# Fitting a minibinder to cytochrome c556

The surface this binder covers on cytochrome c556 from Stappiaceae is mostly helical, with methionine, leucine, alanine and threonine side chains among scattered charges.

Target sequence: MLKTCMRGLAFAVPLFMASSLAIADPVETRQNMMKSVGAATGTLGKMLKGETDYDAALATMAMRVLFTTPSGFVTQFPEGSETGGDTEAAPKIWEDKAGFEKIAMDLQAAALAALPAAGGGLEQLKGAFGPVAQNCKACHEDYRIKKD

The 93-residue minibinder lays its third helix across that surface.

Starting sequence: DLRAEVRRLAREIAANDPSNVDEGLRQLDRFIDRLERIADSSKDDPKGSRRVHMLAQYFRAQVQVAKILPPEDRERLRELQREFVRALRELAR

In silico complex, binder last:
Amino acid sequence: MLKTCMRGLAFAVPLFMASSLAIADPVETRQNMMKSVGAATGTLGKMLKGETDYDAALATMAMRVLFTTPSGFVTQFPEGSETGGDTEAAPKIWEDKAGFEKIAMDLQAAALAALPAAGGGLEQLKGAFGPVAQNCKACHEDYRIKKD
Amino acid sequence: DLRAEVRRLAREIAANDPSNVDEGLRQLDRFIDRLERIADSSKDDPKGSRRVHMLAQYFRAQVQVAKILPPEDRERLRELQREFVRALRELAR
């Protein structure tokens, strides 16, 4: 009697857990993560260009998105996800996983280092944003499919 | 009023007691969807709307990570809820 309940629970849990965003489709998950990163980067860029007023709370929140995302993002490139959906992931990700992961770690480190400066005024944000943006650019140059 | 709606959402999250971690993460996604709708409906306060929208993006990033590496129990999930509540209250001040 108890054996059937225990085995029934084990069978149900793994299958139903697959319905979560992270389990269901890594291509969609990493695209959504990049949308969040893009929103944060764009928000910071607008302040730096004077298109919107500097806002310390907003800049700090945007930098926290950039700090929070990379470690989860790199886990969304399993074998077999090289194609599917409208993925922009370049094959080099799977050919050089260590290099790809290093750029993500460098972005995380740059964003962490930039957190105090993000809320410290526009000039401090400007000084700290360069290293953050450089990692975004480096990743897209090597690990994103170029579409003309 | 943007602040009043954000305060109400914070109160609802603080009172939320999910039955398990998976349900709690799904409930947090729904709260974040509401937060984005609050930002979208606040066209007369563009600065506040941008702040609320970015806070929603931050919460979304945290929930996505939590779905990949789920909290081991409900208390760890409630710690995440308390962080969201604190941030919402700060924004609404």
């Amino acid at each position: 009697m108890l054996k059937t309940c225990m085995r029934g629970l084990a069978f149900a849990v793994p299958l139903f857990m697959a319905s979560s965003l992270a389990i269901a489709d890594p291509v969609e998950t990493r695209q959504n993560m990049m949308k969040s990163v893009g929103a944060a980067t764009g928000t910071l860029g607008k302040m730096l260009k004077g298109e919107t007023d500097y806002d310390a709370a907003l800049a700090t929140m945007a930098m926290r998105v950039l700090f929070t995302t990379p470690s989860g993002f790199v886990t969304q490139f399993p074998e077999g996800s090289e194609t599917g959906g409208d993925t922009e992931a370049a094959p080099k990700i799977w050919e050089d996983k260590a290099g790809f992961e290093k750029i993500a770690m460098d972005l995380q480190a740059a964003a962490l280092a930039a957190l105090p400066a993000a809320g410290g005024g526009l000039e401090q944000l400007k000084g700290a944003f360069g290293p953050v943006a450089q990692n975004c650019k480096a990743c897209h140059e090597d690990y994103r499919i170029k579409k003309d | 009023d943007l602040r009043a709606e954000v305060r109400r959402l914070a109160r609802e999250i603080a009172a939320n007691d999910p039955s398990n971690v998976d349900e709690g993460l799904r409930q947090l996604d729904r709260f974040i969807d509401r937060l984005e709708r609050i930002a979208d409906s606040s066209k007369d306060d563009p600065k506040g709307s941008r702040r609320v929208h970015m806070l929603a993006q931050y919460f979304r990033a945290q929930v996505q990570v939590a779905k990949i590496l789920p909290p081991e129990d409900r208390e760890r999930l409630r710690e995440l809820q308390r962080e969201f509540v604190r941030a919402l209250r700060e924004l609404a001040r």

All structures and outcomes here are computed, and none comes from an experiment. Each mutant is built from and compared with the template, the best binder so far.

## 1. Met54Ala

Problem: Binder Met54 nestles among target Ala40, Thr43, Leu58, Met61 and Ala62. What does Met54Ala do?

Solution: It scores far below the template, and the binder cannot be placed reliably. Alanine probably leaves this largely nonpolar pocket unfilled.

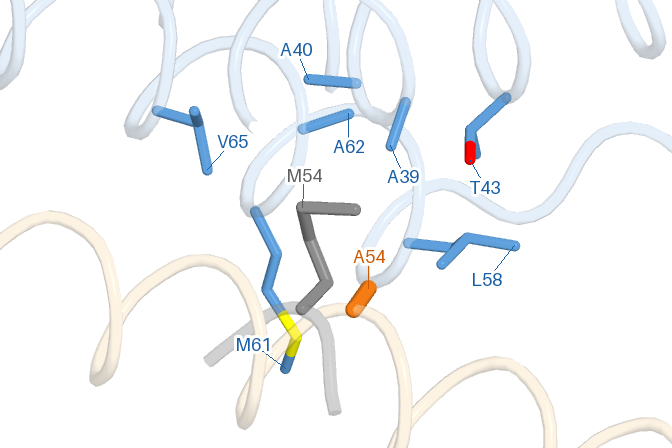
Met54Ala near target Ala40, Leu58 and Met61, with the old side chain gray, the new one orange and target residues blue. In every panel, a dashed line is a polar contact in that particular model; a bond that most other predictions lack is treated as absent in the text.

## 2. Gln62Lys

Problem: Binder Gln62 only grazes target Thr68. How does Gln62Lys fare?

Solution: The calculation favors it, and it becomes the template. Binder Lys62 and Ala61 both settle against target Thr68, suggesting a closer local fit.

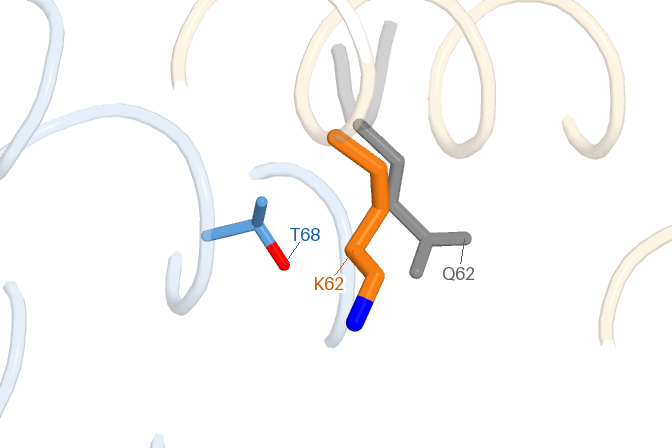
Gln62Lys beside target Thr68.

## 3. Ser49Ala/Tyr58Glu

Problem: Binder Ser49 has no lasting target contact, while Tyr58 rests on target Arg64 and Thr68. What follows from Ser49Ala/Tyr58Glu?

Solution: This mutant scores above the template, and both mutations carry forward. Binder Glu58 forms a salt bridge with target Arg64, although it and Lys62 no longer pack against target Thr68. The charge pair is the likelier cause, but neither mutation is tested alone.

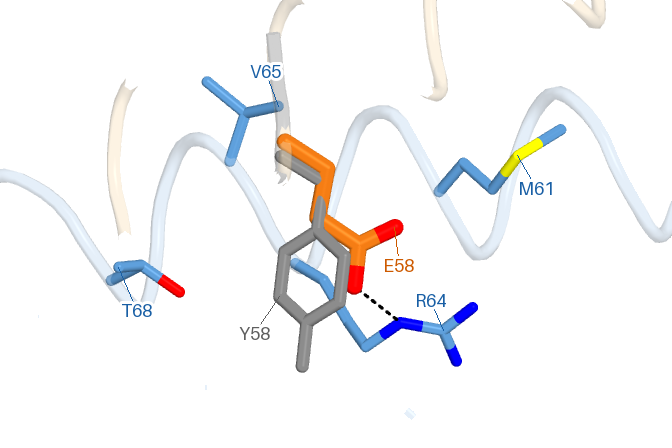
Tyr58Glu near target Arg64 and Thr68.

## 4. Lys47Arg

Problem: Binder Lys47 now just brushes target Asp55. Does Lys47Arg matter?

Solution: It scores level with the template and is not kept. Arginine makes a salt bridge to target Asp55, and binder Lys62 regains target Thr68, yet these contacts bring no evident benefit.

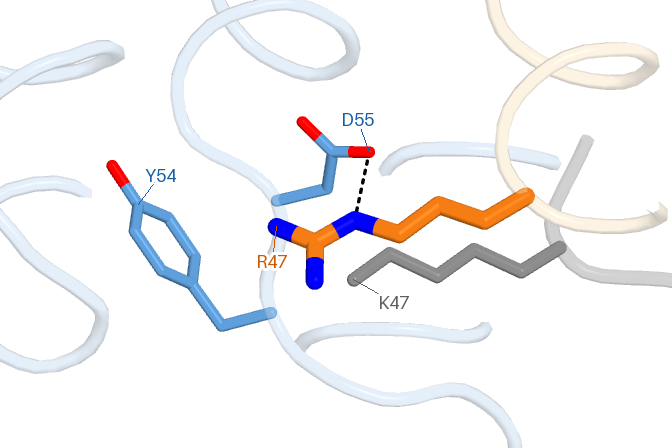
Lys47Arg near target Tyr54 and Asp55.

## 5. Lys62Arg/Val65Asn

Problem: Target Thr68 meets binder Lys62 lightly and binder Val65 more fully. What comes of Lys62Arg/Val65Asn?

Solution: The pair is disfavored. Arginine leans on target Thr68, and asparagine hydrogen-bonds to the backbone of target Thr68 and Gly72. However, binder Leu55 loses target Met61 and binder Ile68 loses target Gln76, which may outweigh the gains.

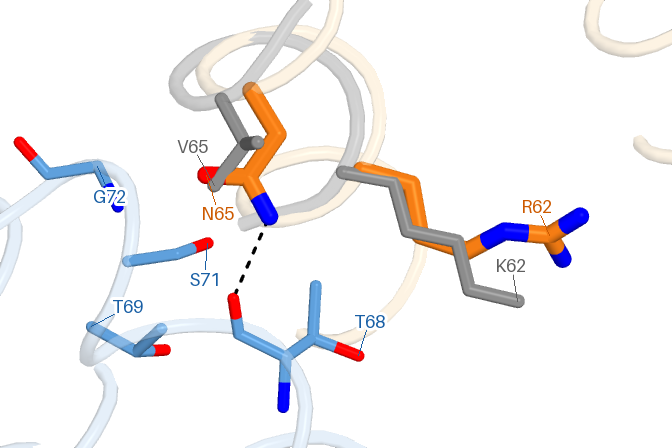
Lys62Arg/Val65Asn near target Thr68 and Gly72.

## 6. Arg51Glu/Glu72Lys

Problem: Binder Arg51 salt-bridges target Asp55 and touches target Met61, while binder Glu72, in a loop, has no regular target partner. How does Arg51Glu/Glu72Lys compare?

Solution: It falls far below the template, with no dependable binding arrangement. Repulsion between binder Glu51 and target Asp55 is plausible, though the loop mutation may contribute.

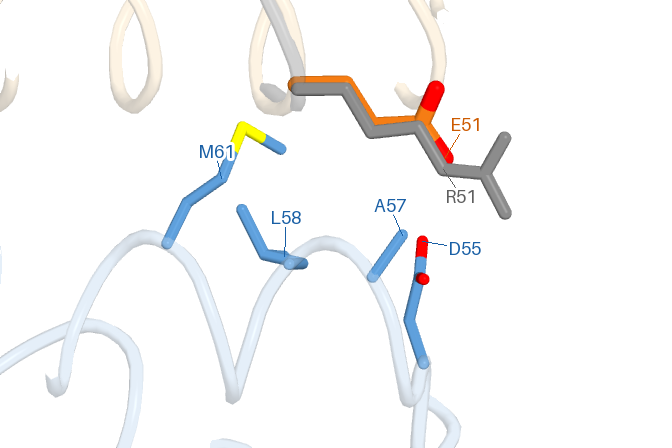
Arg51Glu overlaid on the template's pose, near target Asp55 and Met61.

## 7. Gln57Gly/Val65Ser

Problem: Binder Gln57 hydrogen-bonds to target Ser36, and binder Val65 sits against target Thr68. What happens with Gln57Gly/Val65Ser?

Solution: The calculation strongly disfavors it and leaves the binder's position uncertain. Glycine lacks the bonding side chain and can loosen a helix, while serine offers less nonpolar surface. Either could be responsible.

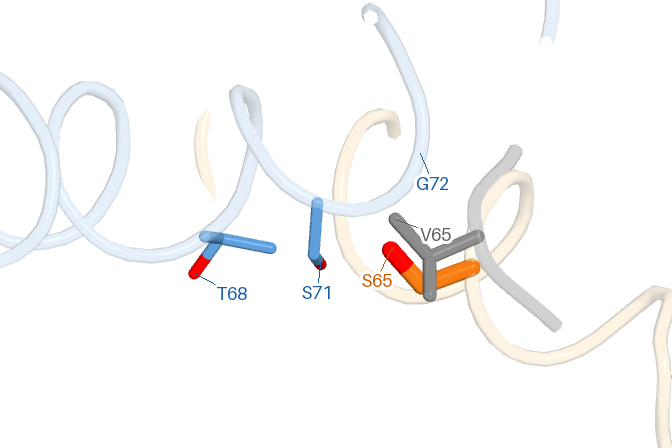
Val65Ser overlaid on the template's pose, near target Thr68, Ser71 and Gly72.

## 8. Ser41Ala

Problem: Ser41, in the binder's second helix, makes no consistent target contact. What is the effect of Ser41Ala?

Solution: The calculation is indifferent, so the template stays. Alanine does not engage the target either, which probably explains the tie.

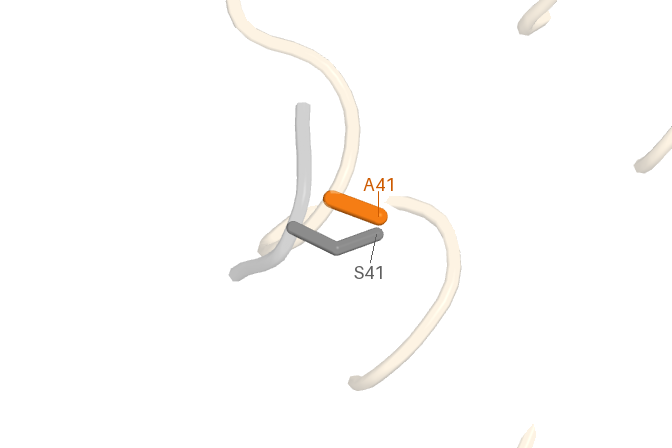
Ser41Ala, with no target residue near enough to draw.

## 9. Val65Glu

Problem: Binder Val65 lies on target Thr68. How is Val65Glu judged?

Solution: It scores below the template. Glutamate keeps that contact, while binder Gln57 reaches target Ala39 and binder Arg60 reaches target Asn32. The contacts do not explain the drop, though a charge may suit this uncharged patch poorly.

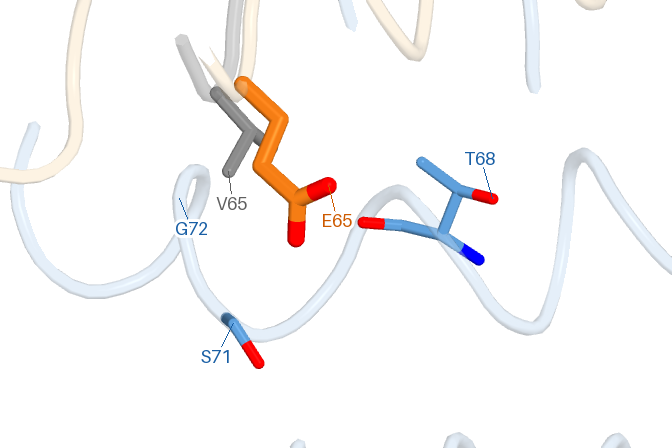
Val65Glu near target Thr68, Ser71 and Gly72.

## 10. Glu58Gln/Leu91Phe

Problem: Binder Glu58 pairs with target Arg64, and Leu91, in the binder's fourth helix, skims target Met61. Where does Glu58Gln/Leu91Phe land?

Solution: Far below the template, with no trustworthy placement. Neutral glutamine cannot form the salt bridge, a likely cost, but the bulkier phenylalanine may share the blame.

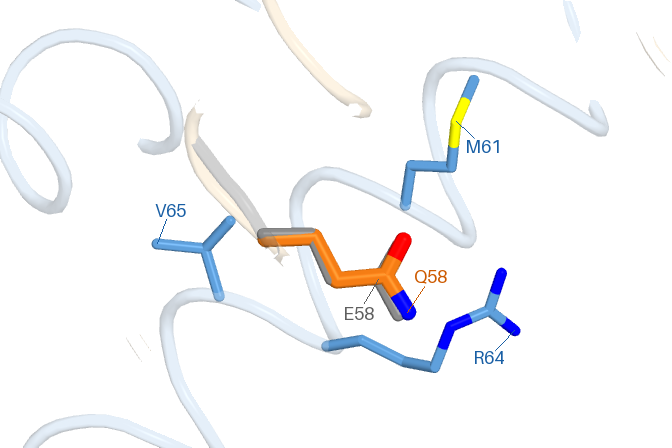
Glu58Gln overlaid on the template's pose, near target Met61, Arg64 and Val65.

## 11. Ile68Tyr

Problem: Binder Ile68 covers target Gly72 and Gln76. What does Ile68Tyr bring?

Solution: It is disfavored by the calculation. Tyrosine trades that packing for a hydrogen bond to target Gln76, while binder Met54, Lys62 and Leu91 gain contacts. Isoleucine's close fit seems to be worth more.

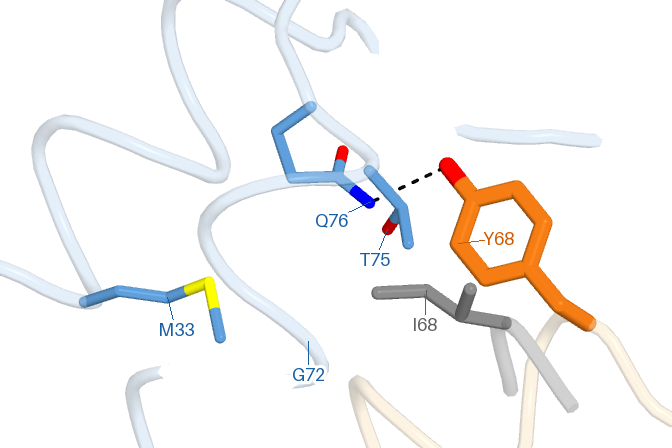
Ile68Tyr near target Gly72 and Gln76.

## 12. Arg51Tyr

Problem: Binder Arg51 contacts target Met61 and pairs with target Asp55. How does Arg51Tyr score?

Solution: Below the template. Tyrosine hydrogen-bonds to target Asp55 and touches target Leu58, but the binder shifts and its Ile68 leaves target Gly72 and Gln76. The salt bridge may help keep the whole helix aligned.

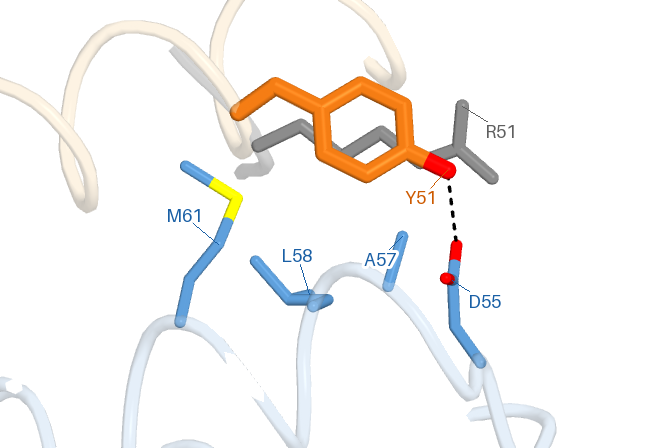
Arg51Tyr near target Asp55 and Leu58.

## 13. Glu58Asp

Problem: Binder Glu58 lies against target Arg64 in a salt bridge. What does Glu58Asp change?

Solution: The calculation disfavors it. Both packing and salt bridge persist, so the contacts give no clear reason. The shorter side chain may pair with poorer geometry.

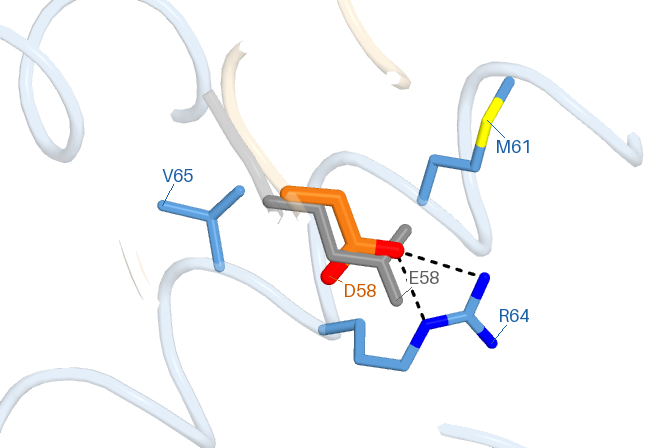
Glu58Asp near target Met61, Arg64 and Val65.

## 14. Ala61Thr/Ile68Asn

Problem: Binder Ala61 touches target Thr68, and binder Ile68 touches target Gly72 and Gln76. What results from Ala61Thr/Ile68Asn?

Solution: The mutant scores below the template. Threonine meets target Thr69 instead, asparagine only grazes target Thr75 and Gln76, and binder Arg51 adds target Leu58. Lost isoleucine packing is a plausible cause, though the effects are not separated.

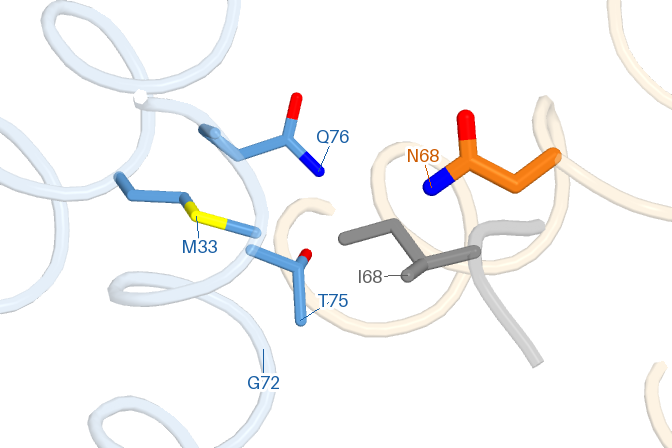
Ile68Asn near target Gly72, Thr75 and Gln76.

## 15. Glu58Phe

Problem: Binder Glu58 offers its negative charge to target Arg64. How does Glu58Phe perform?

Solution: It is heavily disfavored. The ring packs against target Arg64 and Val65 without a salt bridge. As a lone mutation, it supports the idea that charge pairing matters more here than bulk.

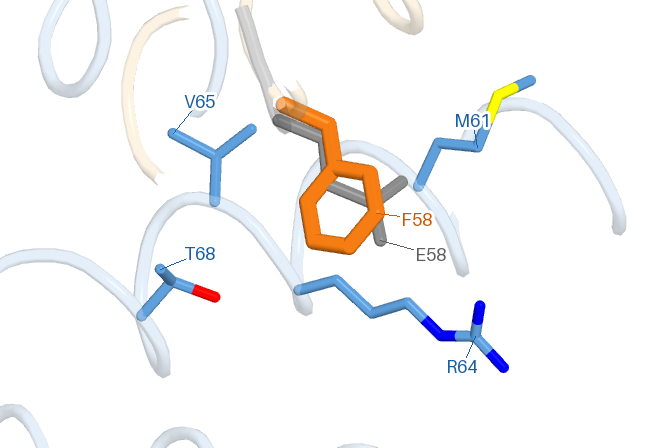
Glu58Phe near target Arg64 and Val65.

## 16. Lys62Leu/Ile68Gly

Problem: Binder Lys62 brushes target Thr68, while binder Ile68 rests on target Gly72 and Gln76. What about Lys62Leu/Ile68Gly?

Solution: It scores below the template. Leucine packs against target Thr68 and binder Arg51, Met54 and Ala61 add contacts, but glycine loses touch with the target. That loss probably dominates, in line with the other isoleucine replacements.

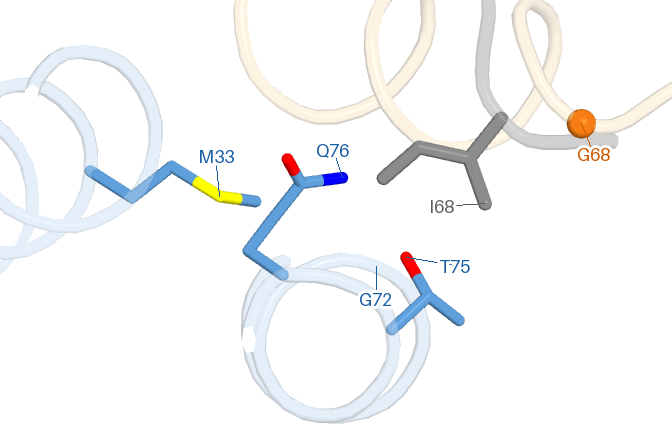
Ile68Gly near target Gly72 and Gln76.

## 17. Met54Gly

Problem: Binder Met54 occupies the pocket lined by target Ala40, Thr43, Leu58, Met61 and Ala62. What does Met54Gly do?

Solution: The calculation disfavors it by a wide margin and finds no convincing placement. As with alanine, an emptied pocket is the likely reason.

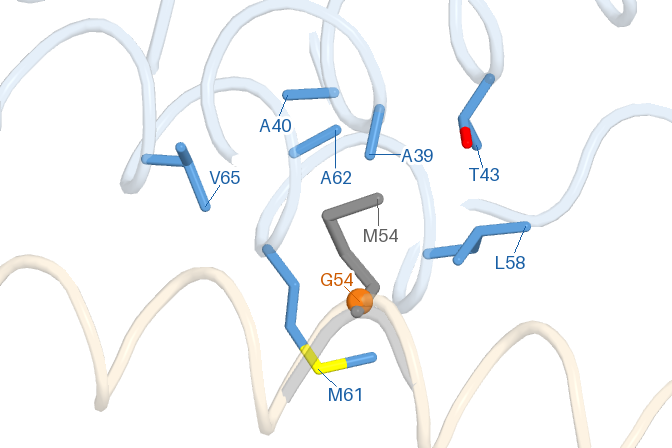
Met54Gly overlaid on the template's pose, near target Ala40, Leu58 and Met61.

## What the target wants

The best design carries Ser49Ala/Tyr58Glu/Gln62Lys. It scores far above the start, and its interface is predicted with confidence.

Final sequence: DLRAEVRRLAREIAANDPSNVDEGLRQLDRFIDRLERIADSSKDDPKGARRVHMLAQEFRAKVQVAKILPPEDRERLRELQREFVRALRELAR

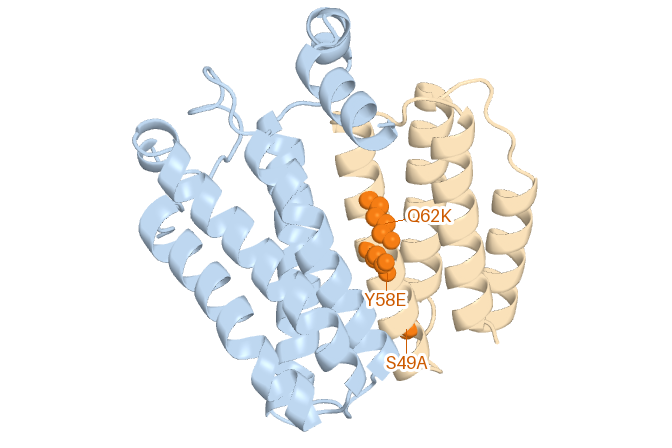
The final complex, with the target pale blue, the binder pale orange and side chains changed from the start as orange spheres.

The predictions favor a helix with a nonpolar anchor flanked by matched charges. Binder Met54 fills the pocket around target Leu58 and Met61. Binder Arg51 pairs with target Asp55, and binder Glu58 with target Arg64, where glutamate is preferred to the shorter aspartate.

Farther along, they favor branched nonpolar side chains: binder Val65 on target Thr68, and binder Ile68 on target Gly72 and Gln76. Lysine is preferred to glutamine at binder position 62, although its final contact is faint. Binder Arg50, Leu55, Ala61 and Gln64 add packing and Gln57 hydrogen-bonds to target Ser36, but none of these is varied alone.

The predictions argue against shrinking the methionine, removing either flanking charge, or replacing the valine or isoleucine with polar residues. Extra contacts elsewhere do not make up for such changes in these models.